# Around Asp61: reading an antibody interface one mutation at a time

Asp61 is the residue to watch on this target. It sits on a helix, carries a negative charge, and is touched by both chains of the antibody studied here. Asp64 and Glu66 lie just beyond it, so this side of the site is strongly acidic. Thr58, Ala54 and Leu55 offer smaller or greasier surfaces nearby, and Lys98, on a loop, adds a lone lysine.

The target is a DUF6841 domain-containing protein from Alphaproteobacteria. The binder is an antibody Fv, with a heavy chain (HC) and a light chain (LC), each numbered sequentially from its first residue. Every structure and every change in binding described below was computed by a model judging predicted interfaces, not measured, so whether any of these designs really binds is unknown.

Target sequence: MRDVTAEIQDLFDRYLSAWNARDFHAVADCYAEPSLFILPHATVPIADKDALVALLGTIFDGLDAEGFSHTEIGALTARACGENLAVVDATDVRRLRKDGSVLEIIDGHYIARQVVGIWCFTVATACAPGWKGQRDEQV

Starting design: VH: QVQLQQSGAELVRPGTSVKISCKASGYTFTISIMGWVKQRPGHGLEWIGDINLITGKINYNEKFKGKATLTADTSSSTAYMQLSSLTSEDSAVYFCATLLDRATYWGQGTTLTVSS VL: DIQMTQSSSSFSVSLGDRTTITCKASEDIDKLLAWFQQKPGNAPRLLISGATNLHTGVPSRFSGSGSGKDYTLSITSLQTEDVATYYCQQKFLGPRTFGGGTKLEIK

Backbone model:
Amino acid sequence: MRDVTAEIQDLFDRYLSAWNARDFHAVADCYAEPSLFILPHATVPIADKDALVALLGTIFDGLDAEGFSHTEIGALTARACGENLAVVDATDVRRLRKDGSVLEIIDGHYIARQVVGIWCFTVATACAPGWKGQRDEQV
Amino acid sequence: QVQLQQSGAELVRPGTSVKISCKASGYTFTISIMGWVKQRPGHGLEWIGDINLITGKINYNEKFKGKATLTADTSSSTAYMQLSSLTSEDSAVYFCATLLDRATYWGQGTTLTVSS
Amino acid sequence: DIQMTQSSSSFSVSLGDRTTITCKASEDIDKLLAWFQQKPGNAPRLLISGATNLHTGVPSRFSGSGSGKDYTLSITSLQTEDVATYYCQQKFLGPRTFGGGTKLEIK
Repeated sequence: MRDVTAEIQDLFDRYLSAWNARDFHAVADCYAEPSLFILPHATVPIADKDALVALLGTIFDGLDAEGFSHTEIGALTARACGENLAVVDATDVRRLRKDGSVLEIIDGHYIARQVVGIWCFTVATACAPGWKGQRDEQV
Repeated sequence: QVQLQQSGAELVRPGTSVKISCKASGYTFTISIMGWVKQRPGHGLEWIGDINLITGKINYNEKFKGKATLTADTSSSTAYMQLSSLTSEDSAVYFCATLLDRATYWGQGTTLTVSS
Repeated sequence: DIQMTQSSSSFSVSLGDRTTITCKASEDIDKLLAWFQQKPGNAPRLLISGATNLHTGVPSRFSGSGSGKDYTLSITSLQTEDVATYYCQQKFLGPRTFGGGTKLEIK
């Protein structure tokens, strides 16, 4: 598969910046309509931007109560899956508390779609700490 | 419409346990956080703890650790709070409250009377 | 835990007046504060989220302001249905503590 990390980097930088600013509308602009969130305890079909903003509001209700400050990225890789799709892996993503401690380390796995020359996420995961796309190749 | 329907009033003896239920409807239960609140007459509102249904994490107010146990059954969209080793100080109205999109929606309350 | 203080436990106001209710946090809570209204025998009702954001269906005579540790709920043109107890709650850090409540009464 072709490495498209450089093409996806602009998308992910906007996404992370909006996330850290708690600009939920700007986060939602990084996603296609519809999109799908596959979370550890739920699969959430997201019909439109308003639905995603609502989900983000609830996610941040939880994070803020844990002292959440911001997220820092570890590594980003992206590989093309045909002309208009990419598999995107964000690993060693660190959520930090306001006191500087690590709240959690997560992995994000995404499907991105190119529409009218612009990349957007269409599938997203938020994975438990230590889940890294795996120590074993047998999956 | 977000609706939270709590179980009915309880009259119990000291030293026993009680389990209060909160059935959710009108929204996706598994993308919410369910909190529990105690209100004694003249004492205002006290946050007991919450269960995050997105992550599965449970947080307790330190005052209620060992007193309250929070659980949920996602197949029935129902949250539960068990109160153990009841004393007269546990007599109160208890609310469930769900957090959605930076907003808070409340159940109707469940009155618990612990009779000495 | 973050302590939330509402300095007045109750006070009397006249219909049509403007009134303010204050809430002070023991730490900076970065506007992560909600206001609730509770009438006797009822569950609380959300009025304001994020210190300033009026919840859907709440009359525009309610407004919120403040930052840091100091927050205010304002009610302009007080009406009879506004007779209630008002609570602030911080959502900055768990547990999500409440203020002690402020009861409004009509003169």

In the starting model, HC Arg102 formed a salt bridge with target Asp64, and HC Lys57 formed one with Glu66. The side chain of LC Arg96 hydrogen-bonded to the backbone of Asp61. HC Asp101 packed against Ala54 while its own backbone bonded to Thr58. LC Phe92 lay against Lys98, and LC Gly94 met Ala65 backbone to backbone. Each candidate below altered the baseline, meaning the best design so far.

## The heavy-chain CDR3 tip, facing Thr58 and Asp61

The first candidate carried L100I in HC CDR3, a swap between two greasy side chains of equal size but different branching. It outperformed the baseline in silico and replaced it. Leu100 had only grazed target Thr58; Ile100 grazed Thr58 and Asp61. Elsewhere, HC Arg102 lost its packing on Gly57. The changes in contact are too small to explain the gain, though the branched shape may simply suit this spot better.

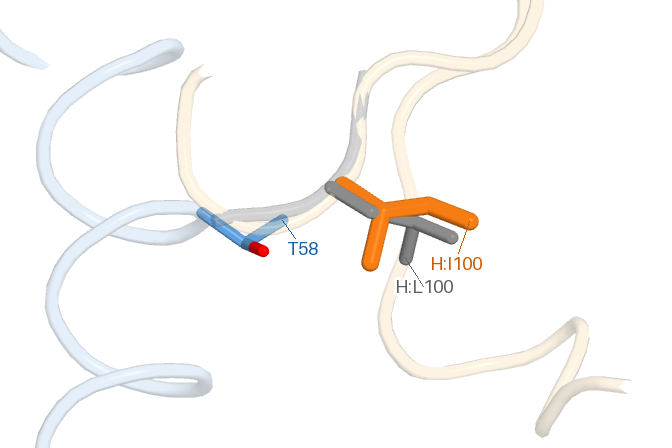
HC L100I in close-up beside target Thr58, with the old side chain in gray, the new one in orange and the target in blue. These views use one predicted model apiece and draw its polar contacts as dashes; only those that persist from model to model count as bonds in the text.

The next candidate kept to the same position with I100N, trading a greasy side chain for a polar one. Its predicted affinity was lower, so Ile100 stayed. Asn100 kept the light touch on Thr58 but lost the one on Asp61. HC Asn59 picked up a hydrogen bond to target Glu66, which evidently did not make up the difference in the model. One inference is that position 100 favors a nonpolar side chain.

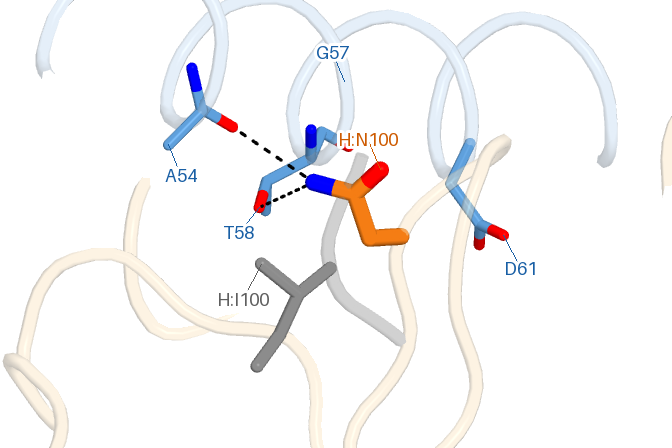
HC I100N in close-up, with the old binder laid onto the new pose and target Ala54, Gly57, Thr58 and Asp61 drawn.

Then came a pair: D101P in HC CDR3 and G94S in LC CDR3. This candidate came out far behind in the prediction, and the baseline was unchanged. Before, HC Asp101 had packed on Ala54 and bonded to Thr58 through its backbone, while LC Gly94 had paired with the backbone of Ala65. With both mutations in place, the model could not settle on a trustworthy arrangement, so there are no new contacts to compare. Proline's rigid ring may disturb a backbone that is itself making a bond, but the two mutations were never separated.

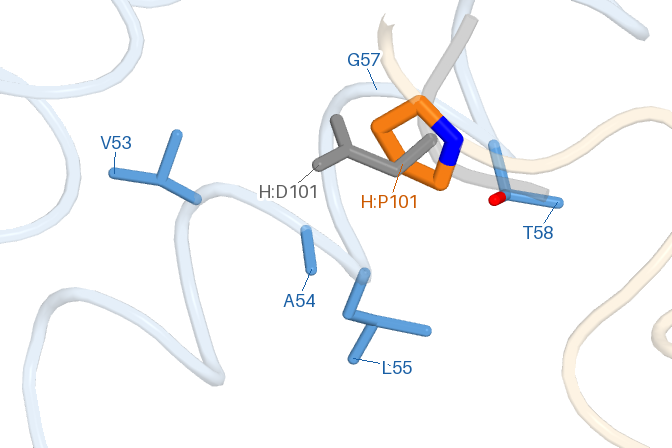
HC D101P in close-up, with target Val53, Ala54, Leu55, Gly57 and Thr58 drawn.

## Where the light chain meets Lys98 and the acidic helix

The following candidate joined HC D101N to LC D30W, the latter in CDR-L1. It came out ahead in the prediction, and both mutations were carried forward. Asn101 repeated what Asp101 had done, packing on Ala54 with a backbone bond to Thr58. LC Asp30 had made no steady contact, whereas Trp30 packed on target Lys98, and LC Phe92 added packing on Gly67. A broad aromatic ring against a lysine side chain is a favorable pairing in general, so Trp30 is a plausible contributor, though this candidate alone cannot say how the credit divides.

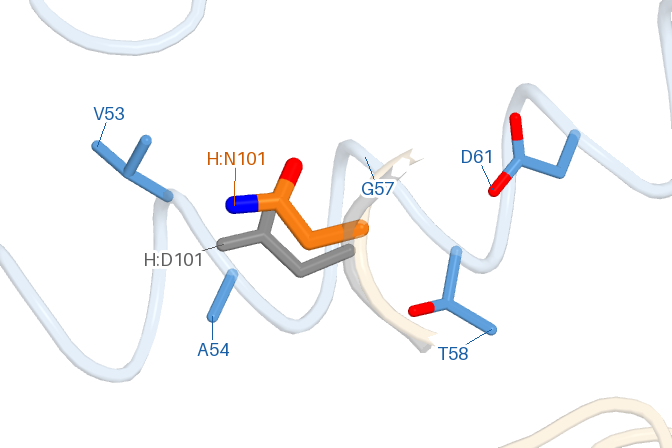
HC D101N in close-up, with target Val53, Ala54, Gly57, Thr58 and Asp61 drawn.

Four mutations arrived together next: HC R102K, LC L32I, LC L93Q and LC G94E. Predicted affinity was about level with the baseline, which was kept. Arg102 had been holding Asp61 through its backbone; Lys102 did the same, packed on Gly57 and Phe60, and formed a salt bridge with Asp64. Ile32 packed on Asp64 just as Leu32 had. Leu93 had packed on Glu66, while Gln93 only grazed Asp64 and Ala65. Glu94 kept the backbone pairing with Ala65 and packed on it too. The new salt bridge may have been offset by bringing glutamate's negative charge to an acidic surface, but the mixture hides any single effect.

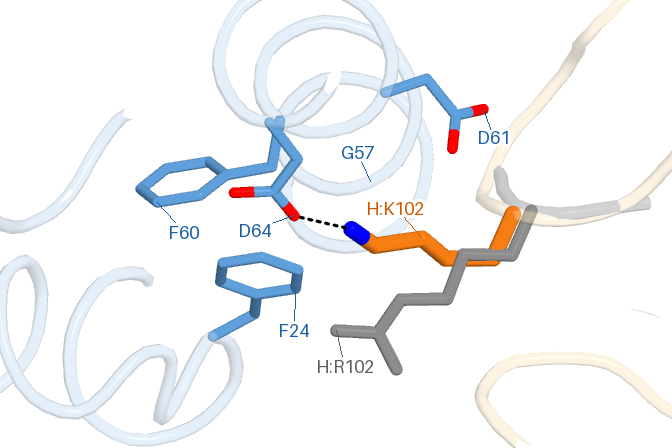
HC R102K in close-up, with target Phe24, Gly57, Phe60, Asp61 and Asp64 drawn.

Another group of four followed: HC T55I in CDR-H2, HC L99I in CDR-H3, LC L32I in CDR-L1 and LC L93G in CDR-L3. This candidate was expected to enhance affinity relative to the baseline, and all four mutations were adopted. On paper it gave contacts up. Thr55 had bonded to target His41 through its backbone, and Ile55 merely brushed that residue. Leu93 had packed on Glu66, and Gly93 only skimmed Asp64 and Ala65. Ile99 still packed on Asp61, and Ile32 on Asp64, as the leucines had. The contacts therefore do not explain the gain, and no one mutation can claim it.

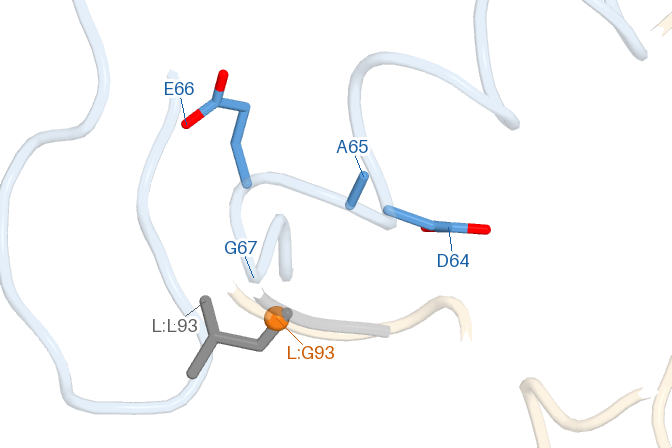
LC L93G in close-up, with target Asp64, Ala65, Glu66 and Gly67 drawn.

N101D then returned HC position 101 to its original aspartate, this time alone. The candidate performed about as well as the baseline in silico, and Asn101 was retained. Asp101 made the same contacts with Ala54 and Thr58. Around it, LC Arg96 exchanged its hydrogen bond to the backbone of Asp61 for a salt bridge with that residue, and HC Arg102 lost its backbone bond to Asp61 but packed on Phe24. HC Ile33 gained packing on Thr58 as HC Ile54 lost packing on Ile59. These trades may roughly cancel. In this background, at least, the choice between Asn and Asp matters little.

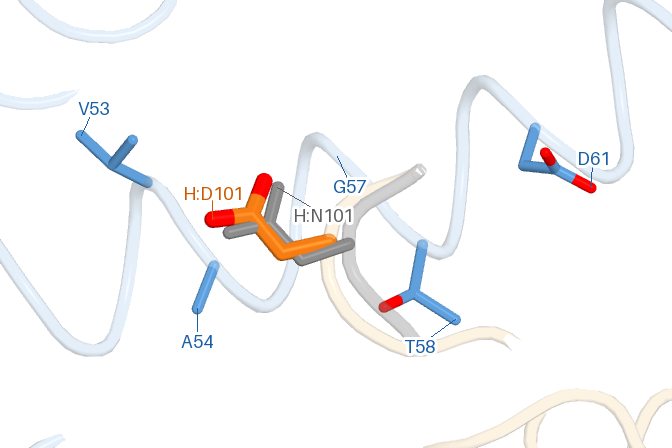
HC N101D in close-up, with target Val53, Ala54, Gly57, Thr58 and Asp61 drawn.

## The heavy-chain loops together, over Thr58 and Ile59

The next candidate paired I54Y in HC CDR2 with I100E in HC CDR3. It underperformed the baseline by a wide margin in silico and was dropped. Ile54 had packed on target Thr58 and Ile59, and Ile100 had lightly touched Thr58 and Asp61. The model gave no dependable placement for the replacements. Glutamate puts a polar, negatively charged group near Asp61, which is a likely liability, but the larger tyrosine may have contributed as well.

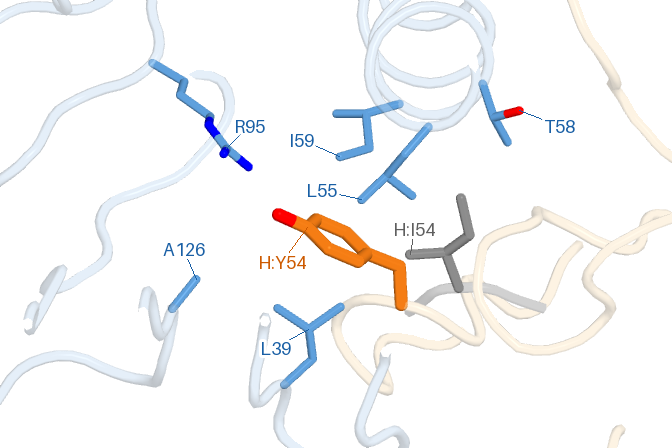
HC I54Y in close-up, with target Leu39, Leu55, Thr58, Ile59, Arg95 and Ala126 drawn.

A broader heavy-chain change combined I33L, I55V, N101L and R102S, spanning all three CDRs. Predicted affinity was far lower, and none of the four was kept. The baseline had Ile33 packed on Asp61, Ile55 brushing His41, Asn101 on Ala54 and Thr58, and Arg102 bonded to Asp61 through its backbone. The model lost confidence in the whole arrangement. Leucine at 101 replaces a polar side chain with a greasy one, which may be part of the trouble, but four simultaneous mutations leave the cause open.

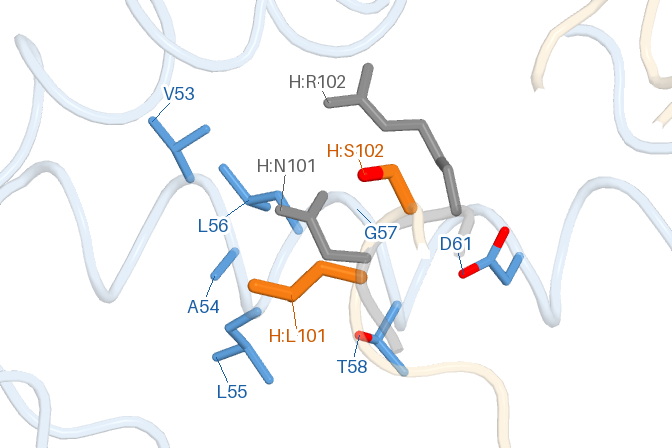
HC N101L and R102S in close-up, with the variant laid onto the earlier design's pose and target Val53, Ala54, Leu55, Leu56, Gly57, Thr58 and Asp61 drawn.

## The light-chain CDR3, from Asp61 to Lys98

In LC CDR3, R96L replaced a long, positively charged side chain with a shorter greasy one. The prediction put this candidate roughly even with the baseline, and Arg96 stayed. Arg96's side chain had bonded to the backbone of Asp61; Leu96 only grazed Ala65. Meanwhile, the backbone of HC Asn101 gained a bond to Asp61, which may have compensated.

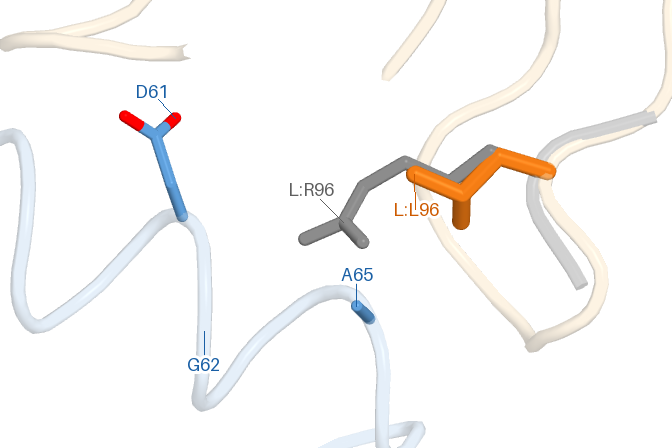
LC R96L in close-up, with target Asp61, Gly62 and Ala65 drawn.

LC F92Y, in the same loop, adds a hydroxyl group to an aromatic ring. Predicted affinity barely moved, and Phe92 was retained. Both residues packed on Gly67 and Lys98 and paired with Gly67 backbone to backbone. HC Asn101 again gained a backbone bond to Asp61. Since the ring is what the two side chains share, it is probably the part that matters here.

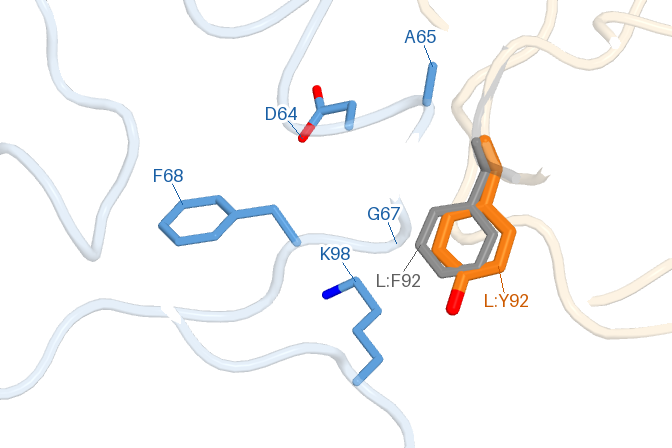
LC F92Y in close-up, with target Asp64, Ala65, Gly67, Phe68 and Lys98 drawn.

## Back to the heavy chain: His41, Glu66 and Asp61

I55P and I58L were tried together in HC CDR2. The candidate matched the baseline in the prediction without passing it, so neither was adopted. Ile55 had only brushed target His41, whereas Pro55 bonded to it through its backbone. Position 58 made no steady contact with either side chain. The regained bond brought no visible benefit, which suggests that it counts for little in this model.

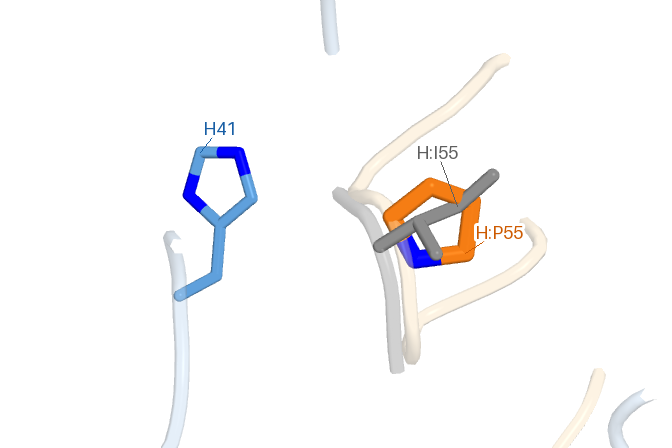
HC I55P in close-up beside target His41.

I99V and I100K came next, side by side in HC CDR3. This candidate was expected to reduce affinity, and the isoleucines remained. Val99 still packed on Asp61, and Lys100 still grazed Thr58 and Asp61, but LC Arg96 lost its bond to the backbone of Asp61. Lysine's positive charge might look welcome near an aspartate, yet it did not rescue the pair. Its polar end may be a poor replacement for isoleucine, though the smaller valine could also have played a part.

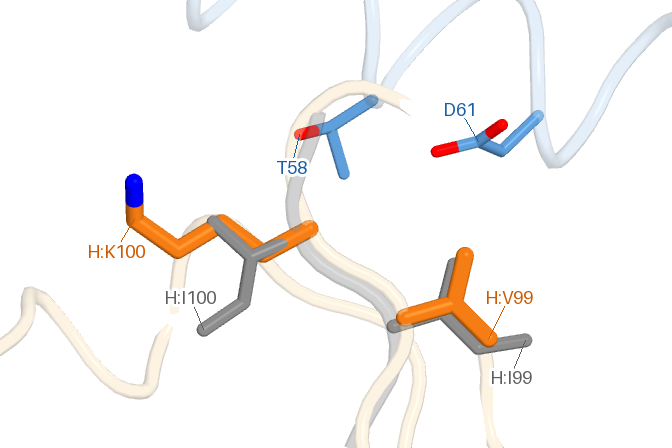
HC I99V and I100K in close-up, with target Thr58 and Asp61 drawn.

In HC CDR2, I55N was combined with K57F. Predicted affinity decreased sharply, and the baseline held. Asn55 bonded to His41 through its backbone, but Phe57 found no steady contact where Lys57 had made a salt bridge with Glu66. Losing that pairing of opposite charges is the likeliest reason, although K57F was not tested alone.

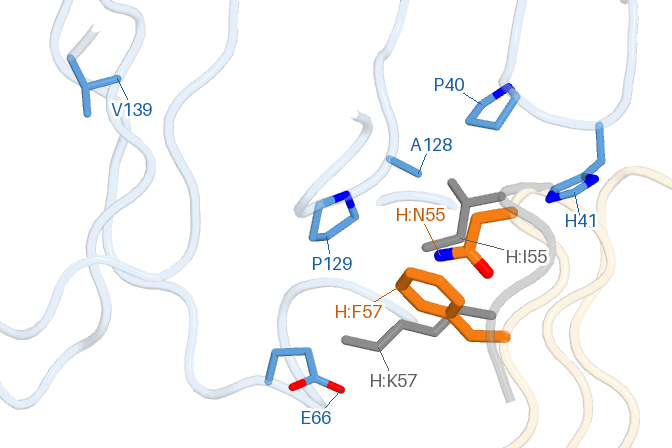
HC I55N and K57F in close-up, with target Pro40, His41, Glu66, Ala128, Pro129 and Val139 drawn.

Finally, R102Y put an aromatic side chain in place of a charged one in HC CDR3. It neither gained nor lost appreciably in the prediction, and Arg102 was kept. Arg102 had bonded to Asp61 through its backbone. Tyr102 gave that up, packed on Phe24, Gly57, Phe60, Asp61 and Asp64, and hydrogen-bonded to Asp64. HC Ile33 gained packing on Thr58, and LC Arg96 switched from the backbone of Asp61 to a salt bridge with that residue. The new contacts may simply have balanced the lost one.

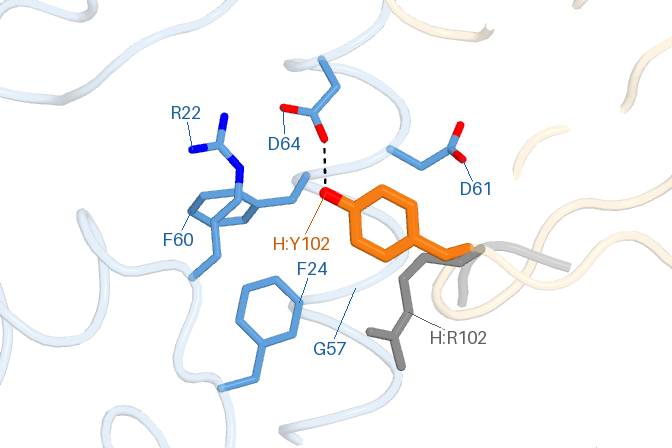
HC R102Y in close-up, with target Arg22, Phe24, Gly57, Phe60, Asp61 and Asp64 drawn.

## The final design and what this site favors

The best design is therefore the one that adopted HC T55I and L99I with LC L32I and L93G, on top of HC L100I and D101N and LC D30W. Its predicted affinity is far higher than that of the starting design, and its modelled interface is confident.

Final design: VH: QVQLQQSGAELVRPGTSVKISCKASGYTFTISIMGWVKQRPGHGLEWIGDINLIIGKINYNEKFKGKATLTADTSSSTAYMQLSSLTSEDSAVYFCATIINRATYWGQGTTLTVSS VL: DIQMTQSSSSFSVSLGDRTTITCKASEDIWKILAWFQQKPGNAPRLLISGATNLHTGVPSRFSGSGSGKDYTLSITSLQTEDVATYYCQQKFGGPRTFGGGTKLEIK

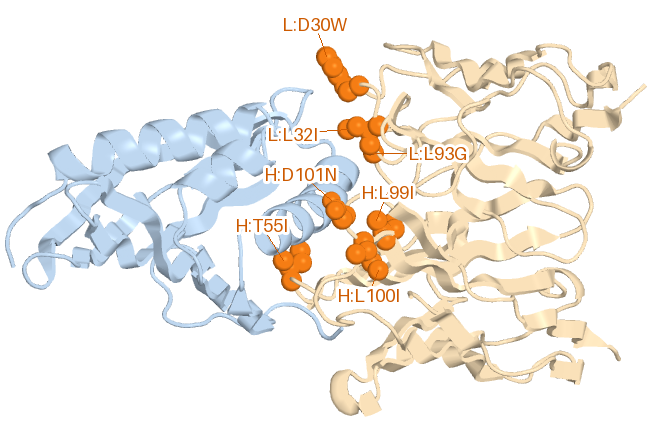
The whole final complex, with the target in pale blue, the binder in pale orange and the side chains that differ from the start as orange spheres.

The predictions favor a binder that meets the acidic helix with a few well-placed partners. At HC 57, they favor a lysine to pair with Glu66; the one candidate without it fell far behind, though it carried a second mutation. At HC 100, isoleucine is the safest choice: leucine and asparagine each did worse in direct comparisons, and glutamate and lysine both appeared in losing pairs. At HC 99, a greasy side chain against Asp61 is reasonable, with isoleucine in the best design.

HC 101 accepts either asparagine or aspartate, while proline and leucine there appeared only in candidates that failed badly. HC 102 is more forgiving: tyrosine matched arginine, and lysine held level in a mixed candidate, so positive charge is not strictly required. HC 55 also tolerates change, and its backbone bond to His41 seems optional.

On the light chain, an aromatic residue at 92 suits Gly67 and Lys98, and tryptophan at 30 is a promising second partner for that lysine. Arginine at 96 reaches Asp61 but appears replaceable. At 32, either leucine or isoleucine can pack on Asp64. Above all, the predictions advise against placing polar side chains at HC 100, and against giving up the lysine facing Glu66 without another partner for that charge.